Q: The target is a VapC family toxin of a type II toxin-antitoxin system, from Verrucomicrobiota.

Target sequence: MALPIPMNYLLDSCALLWLTDNPRRLSEPARRAVSEPAAAVHVSAVSAWELGIKVARKKLRLPRPVSEWFAEVCRRYALSELPVTGTLAAKSTELPQLHSDPFDRLLVASALEFGLTVITPDSHLSKYPNLKTLW

Starting minibinder: EKIKKYRVELDEEEFKGLEDYLKDPSALGFPGTIRFVNYAKRNGIKFKLVEKDGKNYIEIEIPESKVKALKEFMKKLLGMDVSKLVEVKN

The two are predicted to dock like this:
């Protein structure tokens, strides 16, 4: 009768969007991970920021304003939001220079800080030392 | 051993998504409801989807001895208010 040990995942922005809009685009391992009873699935505040920029530039449409959409998605999809602290932001600048994209670097820093496996279709993220990725 | 019956109310989208998932797991549905029913399956807890009085539910039959663990799962791993688990009295 022991509780399951949580599996700790972090969605990238693309995986978050597909989870909510078109889950058939998620890989089979990603779908299994988010459906696992023991899963603790996180989303970073970085993803709200990144998706909000795309909405502002008319590169993405959401059914409601991004702040309302993000809050609703976290609630309805049982996602735990990770904030971005100043310490975390600083740590992201200390990562190996494998990307220039600050959104990706913040996501990677978050995953490393909290020991999370990143659910991402982006194979370039797997190049970070000690970063676990799933797709 | 005493079996208890409970219901968890779902909105129309959650219910439809769960129906689709049960027919085809690639449809995925809403992960919170999916994780709930997958927990039930793995713990031998019977469940069914119920429409009653214009409302949609997951209905479960659970041995009394497993109720505490289910509530802990709902609270700690799903972040779900355990008050959503409503006992069905005979």
């Amino acid at each position: 009768m022991a509780l399951p040990i949580p599996m700790n995942y972090l969605l990238d922005s693309c995986a978050l969007l597909w989870l909510t809009d078109n889950p058939r685009r998620l890989s089979e391992p990603a779908r299994r991970a988010v459906s696992e009873p023991a899963a603790a699935v996180h989303v970073s505040a970085v993803s709200a920021w990144e998706l909000g920029i795309k909405v502002a530039r008319k590169k993405l449409r959401l059914p409601r304003p991004v702040s309302e959409w993000f809050a609703e998605v976290c609630r309805r999809y049982a996602l735990s939001e990770l904030p971005v602290t100043g310490t975390l932001a600083a740590k992201s600048t200390e990562l190996p220079q494998l990307h220039s994209d600050p959104f990706d670097r913040l996501l990677v820093a978050s995953a490393l800080e909290f020991g999370l496996t990143v659910i991402t279709p982006d194979s370039h993220l797997s190049k970070y030392p000690n970063l676990k990725t799933l797709w | 051993e005493k079996i208890k019956k409970y219901r968890v109310e779902l909105d129309e989208e959650e219910f439809k998504g769960l129906e689709d998932y049960l027919k085809d797991p690639s449809a995925l549905g809403f992960p919170g409801t999916i994780r709930f029913v997958n927990y039930a399956k793995r713990n031998g807890i019977k469940f069914k989807l119920v429409e009653k009085d214009g409302k949609n539910y997951i209905e479960i039959e659970i041995p009394e001895s497993k109720v505490k663990a289910l509530k802990e799962f709902m609270k700690k791993l799903l972040g779900m208010d355990v008050s959503k688990l409503v006992e069905v009295k005979n």

A: All structures and binding outcomes here are computed predictions, not laboratory measurements.

Q: Round one changes the binder by p.Ala27Tyr. What happens?

A: The starting design has no reliable placement on the target, so loop residue Ala27 has no assignable contacts. The variant is predicted to bind worse. It cannot be placed reliably either, leaving the loss unexplained. The starting design remains the template, the best design so far, on which each round builds.

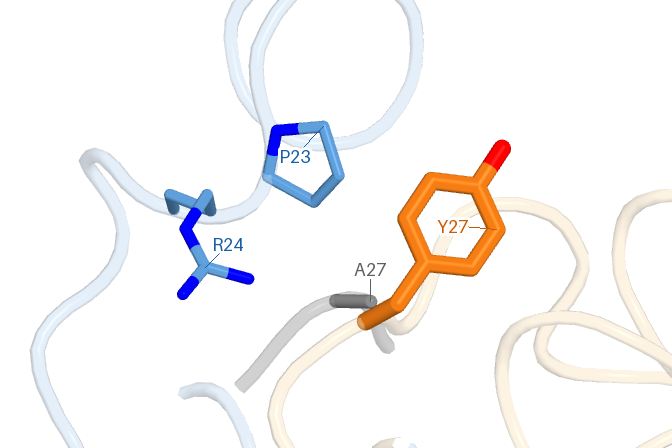
Binder change p.Ala27Tyr near target Pro23 and Arg24, with the old side chain gray, the new one orange and target residues blue. Here and below, any dashes link polar atoms that lie close in one sampled model; the text counts only contacts that most of the models share.

Q: What about p.Pro31Ile with p.Leu77Arg?

A: Pro31 sits in binder helix 2 and Leu77 in helix 3, neither with defined contacts. Predicted binding is improved, and this becomes the template. A credible pose appears, with Ile31 against target Leu19, Val34 and Tyr77, and Arg77 against target Pro6. Isoleucine plausibly suits that hydrophobic patch, but neither change can be credited alone.

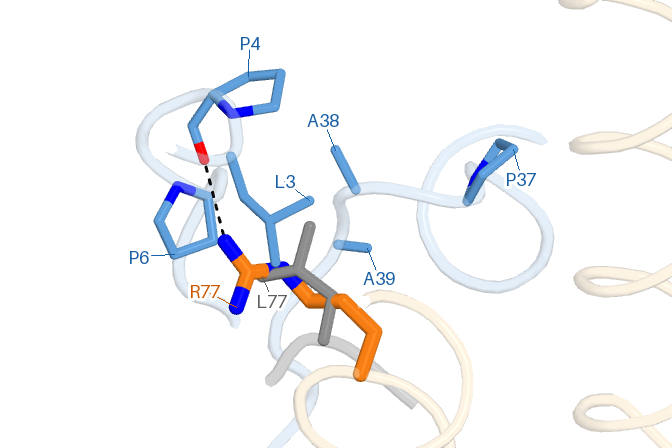
Change p.Leu77Arg, with target Leu3, Pro4, Pro6 and Ala38.

Q: Next come p.Asp24Glu and p.Leu28Ala, in a binder loop. How do they fare?

A: Asp24 forms a salt bridge with target Arg24, while Leu28 rests against target Pro23 and Arg31. The predicted loss is large, and no dependable pose remains. Glutamate keeps the charge whereas alanine removes much nonpolar surface, so position 28 is the likelier cause, though it is not isolated.

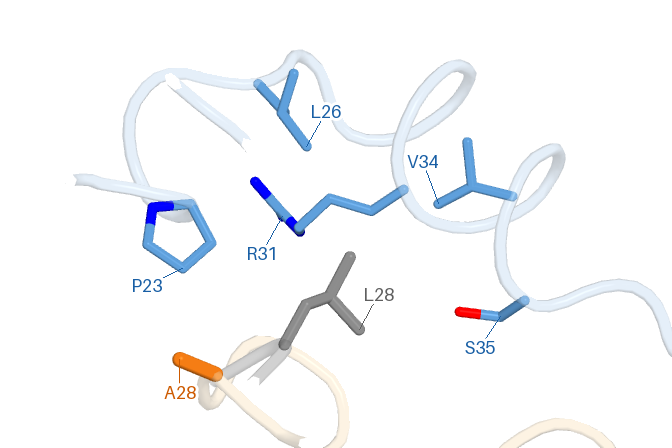
Change p.Leu28Ala, with target Pro23, Leu26 and Arg31.

Q: And p.Ile31Met with p.Arg35Pro?

A: Ile31 covers target Leu19, Val34 and Tyr77. Arg35, also in helix 2, lies along target Ser35 to Pro37 and hydrogen-bonds to the backbone of target Val34 and Glu36. This pair is predicted to bind far worse. Its placement becomes uncertain, perhaps because proline cannot donate those hydrogen bonds and can distort a helix.

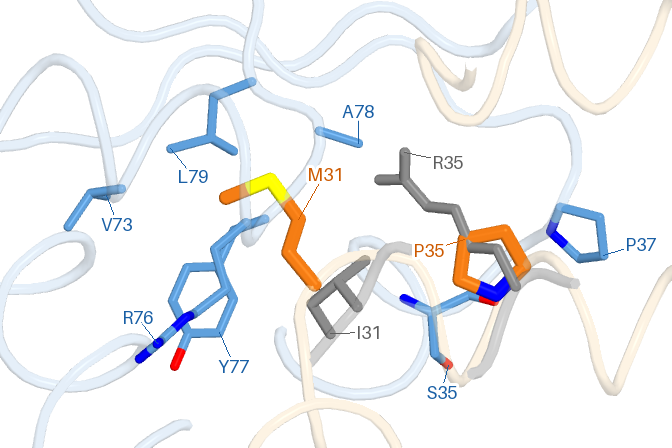
Changes p.Arg35Pro and p.Ile31Met laid onto the earlier pose, with target Ser35, Pro37, Arg76 and Tyr77.

Q: What do p.Ala40Leu, p.Arg42Gln and p.Glu51Lys do together?

A: Only Arg42, in helix 2, has steady contacts, forming a salt bridge with target Glu36 and touching target Pro37. The trio is expected to help and joins the template. Gln42 keeps both partners, now through a hydrogen bond to Glu36, while binder Arg35 loses its bond to that residue's backbone. Leu40 and Lys51 make no lasting contact, so the interface does not readily explain the gain.

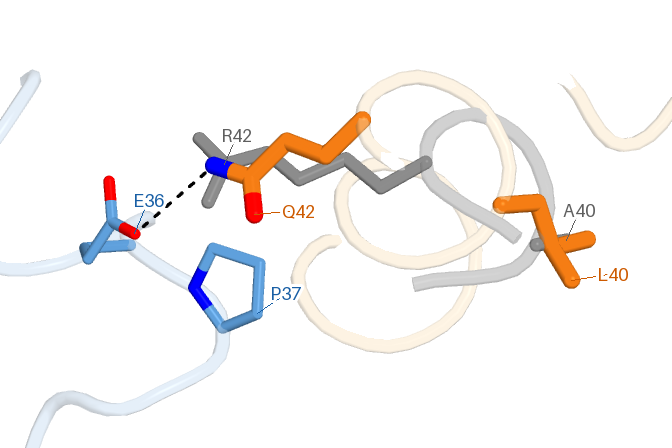
Changes p.Arg42Gln and p.Ala40Leu, with target Glu36 and Pro37.

Q: Round six pairs p.Ile31Phe with p.Ile34Val. What follows?

A: Ile31 now contacts target Val34 and Tyr77, and binder Ile34 grazes target Ser35. Predicted binding is reduced. The new valine still grazes Ser35, but Phe31 leaves target Val34 for Arg76, keeping Tyr77, which binder Phe30 also reaches. The ring may fit this patch less well than a branched chain.

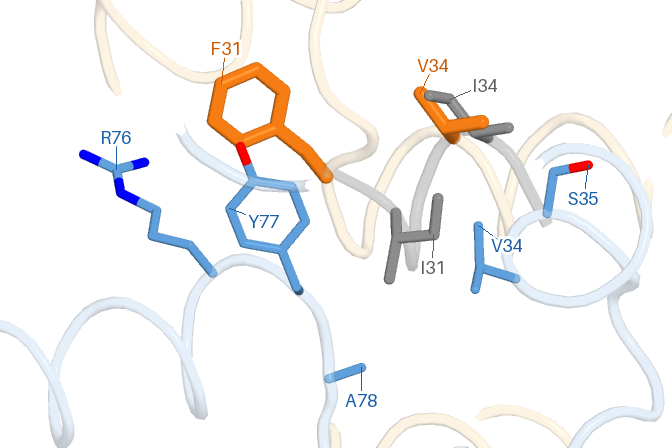
Changes p.Ile31Phe and p.Ile34Val, with target Val34, Ser35, Arg76 and Tyr77.

Q: How about p.Tyr39His and p.Gln42Met?

A: Both original helix 2 residues touch target Pro37, and Gln42 hydrogen-bonds to target Glu36. The result is a predicted loss. Both replacements still reach Pro37, but methionine gives up the hydrogen bond. That, or histidine's smaller, more polar ring, could be responsible.

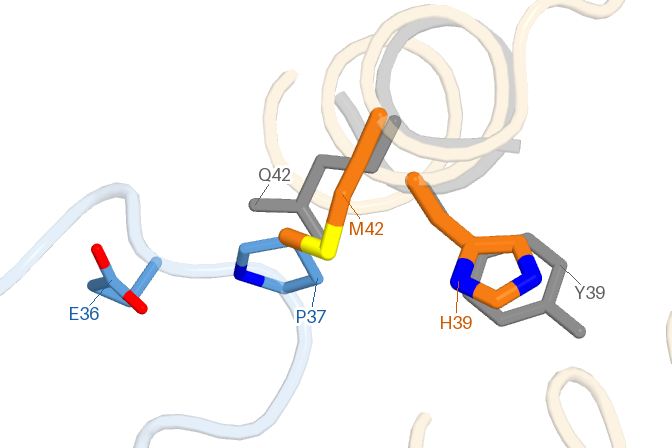
Changes p.Gln42Met and p.Tyr39His, with target Glu36 and Pro37.

Q: And p.Gly29His with p.Tyr39Ala?

A: Loop residue Gly29 just brushes target Arg76 and Tyr77, while Tyr39 leans on target Pro37. These changes are expected to hurt. His29 meets target Pro23 and Ala39 retains Pro37, but binder Lys76 loses its packing against target Leu3. Giving up glycine's flexibility or tyrosine's broad surface may be the cost.

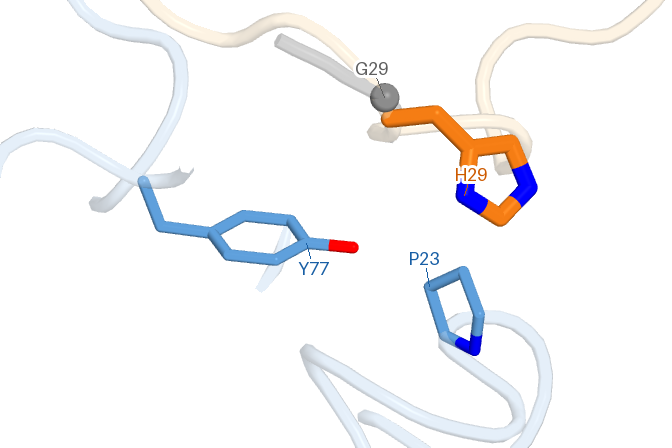
Change p.Gly29His, with target Pro23 and Tyr77.

Q: What comes of p.Leu28Val, p.Phe30Glu and p.Glu72Gln?

A: Leu28 contacts target Leu19, Pro23 and Arg31, and loop neighbor Phe30 lies against target Arg76. Glu72, in binder helix 3, skims target Met1 and Leu3. The variant is predicted to bind worse. Glu30 gains a salt bridge to Arg76 and Gln72 settles against Leu3, but Val28 keeps only Arg31, and binder Arg35 loses its bond to target Val34. The lost contacts may outweigh the new charge pair.

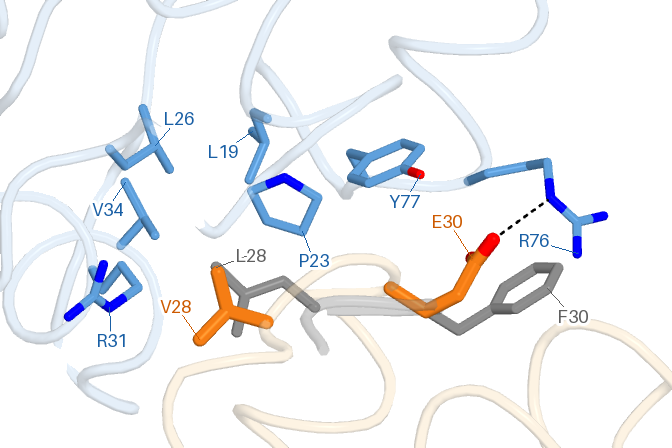
Changes p.Leu28Val and p.Phe30Glu, with target Leu19, Pro23, Arg31 and Arg76.

Q: Round ten is p.Lys66Phe alone. What is the verdict?

A: Lys66, in helix 3, has no consistent target partner. Predicted binding is essentially unchanged, so the template stays. Phe66 reaches target Met1 and binder Phe73 meets target Pro4, but these contacts apparently add little by themselves.

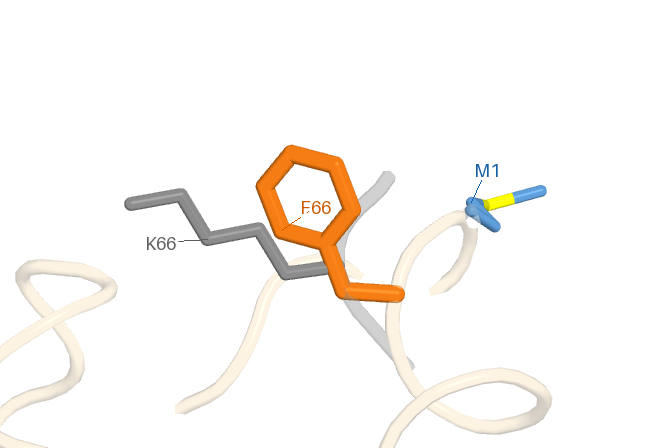
Change p.Lys66Phe, with target Met1.

Q: What about p.Leu28Asn, p.Ile31Lys and p.Glu72Asp?

A: Between them, Leu28 and Ile31 cover target Leu19, Pro23, Arg31, Val34 and Tyr77, while binder Glu72 skims target Met1 and Leu3. Predicted binding is reduced. Asn28 keeps Pro23 and hydrogen-bonds to Tyr77 and the Leu19 backbone, Lys31 keeps only Tyr77, and Asp72 has no steady partner. Binder Glu14 gains a salt bridge to target Arg76 as binder Asp24 loses its own to target Arg24. Polar contacts seem a poor substitute for hydrophobic coverage here.

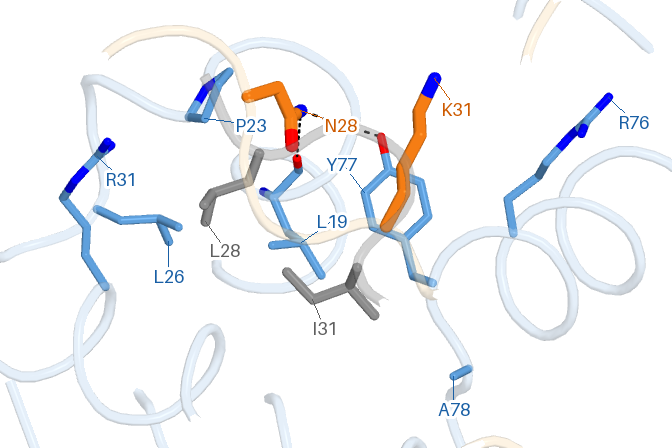
Changes p.Leu28Asn and p.Ile31Lys, with target Leu19, Pro23, Arg31 and Tyr77.

Q: Now p.Gly32Gln is combined with p.Lys66Phe. How does that go?

A: Neither Gly32, in helix 2, nor Lys66 touches the target steadily. The pair brings a predicted gain and enters the template. Gln32 contacts target Ala78, and binder Phe66, Tyr39 and Asn43 gather around target Met1. Since Phe66 alone is about neutral, Gln32 appears to make the difference, alone or in cooperation with it, possibly by steadying the helix.

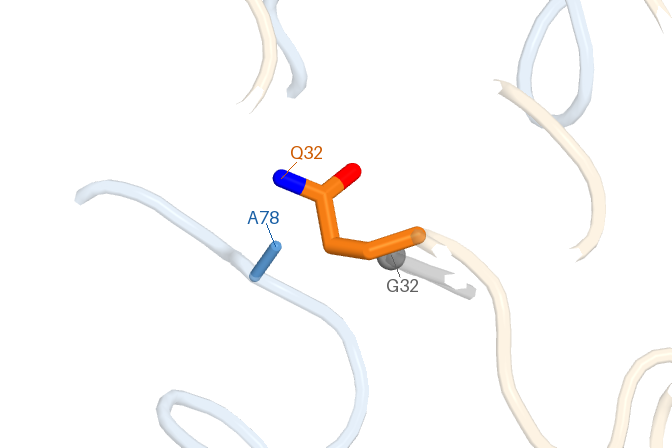
Change p.Gly32Gln, with target Ala78.

Q: What does p.Arg7Lys do?

A: Arg7, in the binder's first strand, has no stable target contact. Predicted binding stays about the same, and the change is not kept. Lys7 likewise has no partner and preserves the charge. Binder Glu13 and Leu28 lose contacts with target Arg76 and Leu19, respectively, at no evident cost.

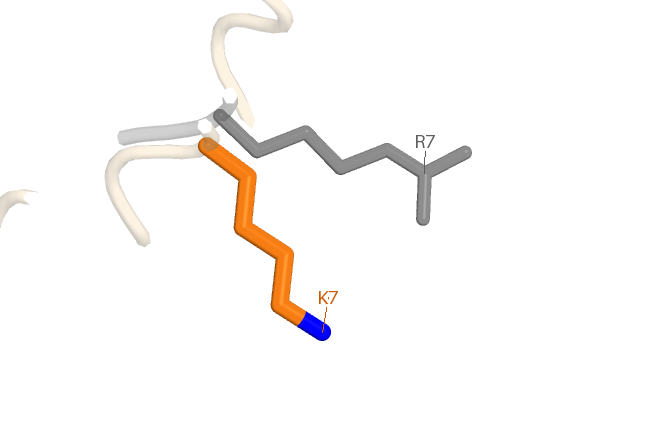
Change p.Arg7Lys, with no target residue near enough to draw.

Q: And p.Leu28Asp with p.Ile31Gln?

A: Leu28 sits against target Leu19, Pro23 and Arg31, and Ile31 against target Val34, Ser35 and Tyr77. The pair is expected to hurt greatly. The binder can no longer be placed with confidence, probably because burying a charge and an amide on this largely nonpolar surface is unfavorable.

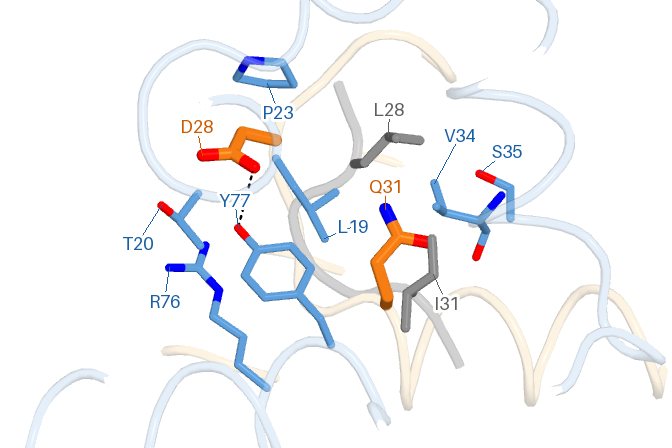
Changes p.Ile31Gln and p.Leu28Asp, with target Leu19, Pro23, Val34 and Tyr77.

Q: Round fifteen has p.Asn38Asp and p.Arg77Tyr. What happens?

A: Asn38, in helix 2, touches target Pro37 and hydrogen-bonds to the target Ser35 backbone. Arg77 lies against target Leu3 and Pro6 and bonds to the target Pro4 backbone. Predicted binding is sharply reduced, with no trustworthy pose. Either change could break a bond to a backbone carbonyl, since aspartate lacks asparagine's donor and tyrosine lacks arginine's flexible reach.

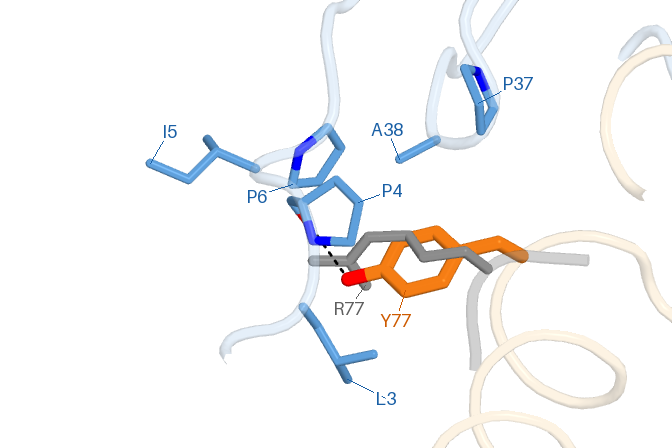
Change p.Arg77Tyr, with target Leu3, Pro4 and Pro6.

Q: How do p.Tyr39Val and p.Lys76Met fare?

A: Tyr39 spans target Met1 and Pro37, while Lys76, in helix 3, only brushes target Leu3. This design is predicted to bind far worse. Val39 keeps Pro37 but misses Met1, and Met76 has no steady contact. Valine's short reach and weak helix preference may matter, though Met76 could contribute.

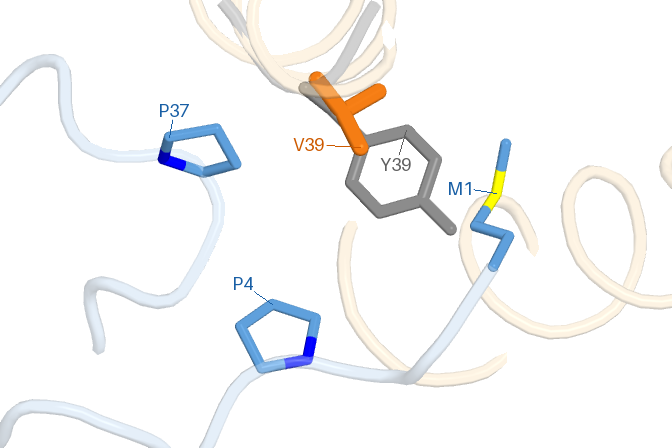
Change p.Tyr39Val, with target Met1, Pro4 and Pro37.

Q: What about p.Thr33Pro?

A: Thr33, early in helix 2, makes no regular target contact. The variant is predicted to bind better and becomes the template. Pro33 has no partner either, but the backbone of binder Leu28 now hydrogen-bonds to target Tyr77, and that of Ile31 to the target Arg76 backbone. Binder Phe30 regains Arg76, while binder Glu13 loses it and Gln32 leaves target Ala78. Proline often suits a helix's first turn and may hold the neighboring backbone in a favorable shape.

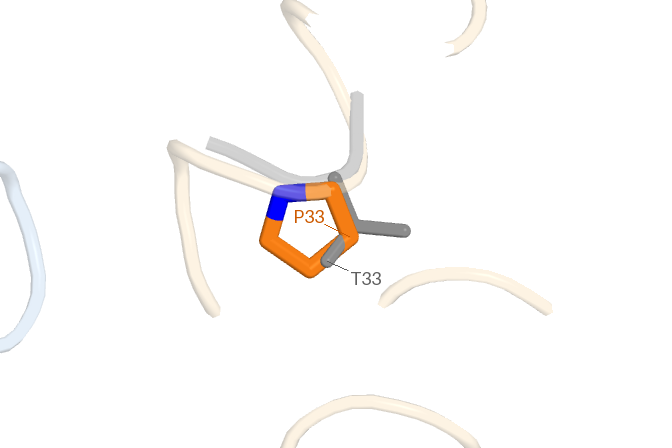
Change p.Thr33Pro, with no target residue near enough to draw.

Q: And p.Leu28Gly?

A: Leu28 touches target Pro23 and Arg31, besides its backbone bond to target Tyr77. A large predicted loss follows. The pose shifts, Gly28 hardly reaches target Pro23, Arg24 and Arg31, and binder Asp24 and Ser26 lose their bonds to Arg24. This lone change suggests that leucine anchors the whole loop.

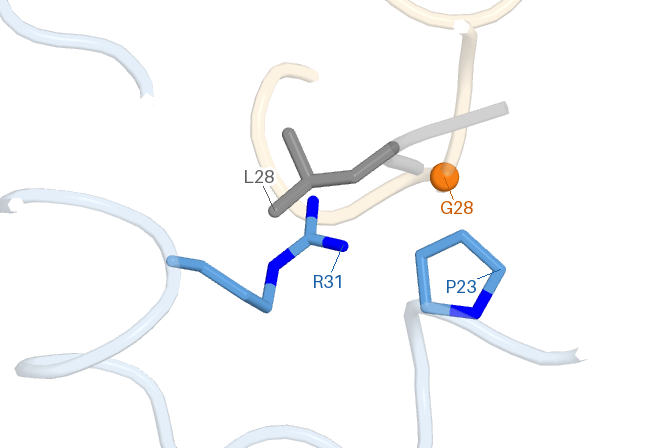
Change p.Leu28Gly, with the old binder laid onto the new pose beside target Pro23 and Arg31.

Q: What does p.Tyr39Ile give?

A: Tyr39 now contacts target Met1, Pro4 and Pro37. Predicted binding is reduced. Ile39 keeps the prolines but not Met1, and binder Arg35 trades its backbone partner from target Ala39 to Glu36. Hydrophobicity alone seems not to replace tyrosine's length and flat ring.

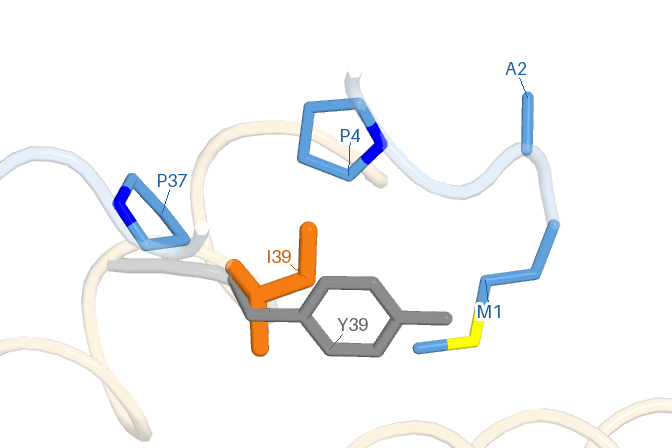
Change p.Tyr39Ile, with target Met1, Ala2, Pro4 and Pro37.

Q: Which design is best overall?

A: It carries p.Pro31Ile, p.Gly32Gln, p.Thr33Pro, p.Ala40Leu, p.Arg42Gln, p.Glu51Lys, p.Lys66Phe and p.Leu77Arg. It has a confidently modelled interface and is predicted to bind far better than the start.

Final sequence: EKIKKYRVELDEEEFKGLEDYLKDPSALGFIQPIRFVNYLKQNGIKFKLVKKDGKNYIEIEIPESFVKALKEFMKKRLGMDVSKLVEVKN

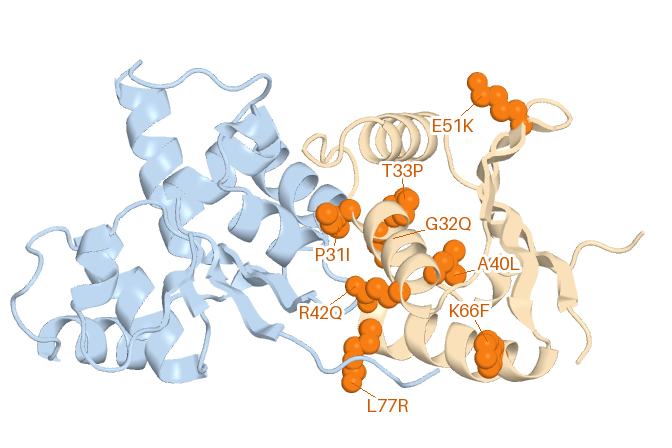
The final complex, with the target pale blue, the binder pale orange and side chains differing from the start as orange spheres.

Q: What does this target want from a binder?

A: The predictions favor branched hydrophobic residues, Leu28 against target Pro23 and Arg31 and Ile31 against target Val34 and Tyr77. They also favor the large aromatic Tyr39, spanning target Met1, Pro4 and Pro37.

Around these, the preferred design uses Arg35, Asn38 and Arg77 as hydrogen-bond donors to the target backbone, pairs Asp24 and Ser26 with target Arg24, and bonds Gln42 to target Glu36. Gln32 and Pro33 may help by shaping helix 2.

The predictions argue against small or polar residues at binder position 28, polar or aromatic ones at 31, smaller ones at 39, proline at 35, and removing the donors. The evidence is clearest for Leu28, Pro33 and Tyr39, where single changes isolate the effect; the rest leans on combined changes and modelled contacts.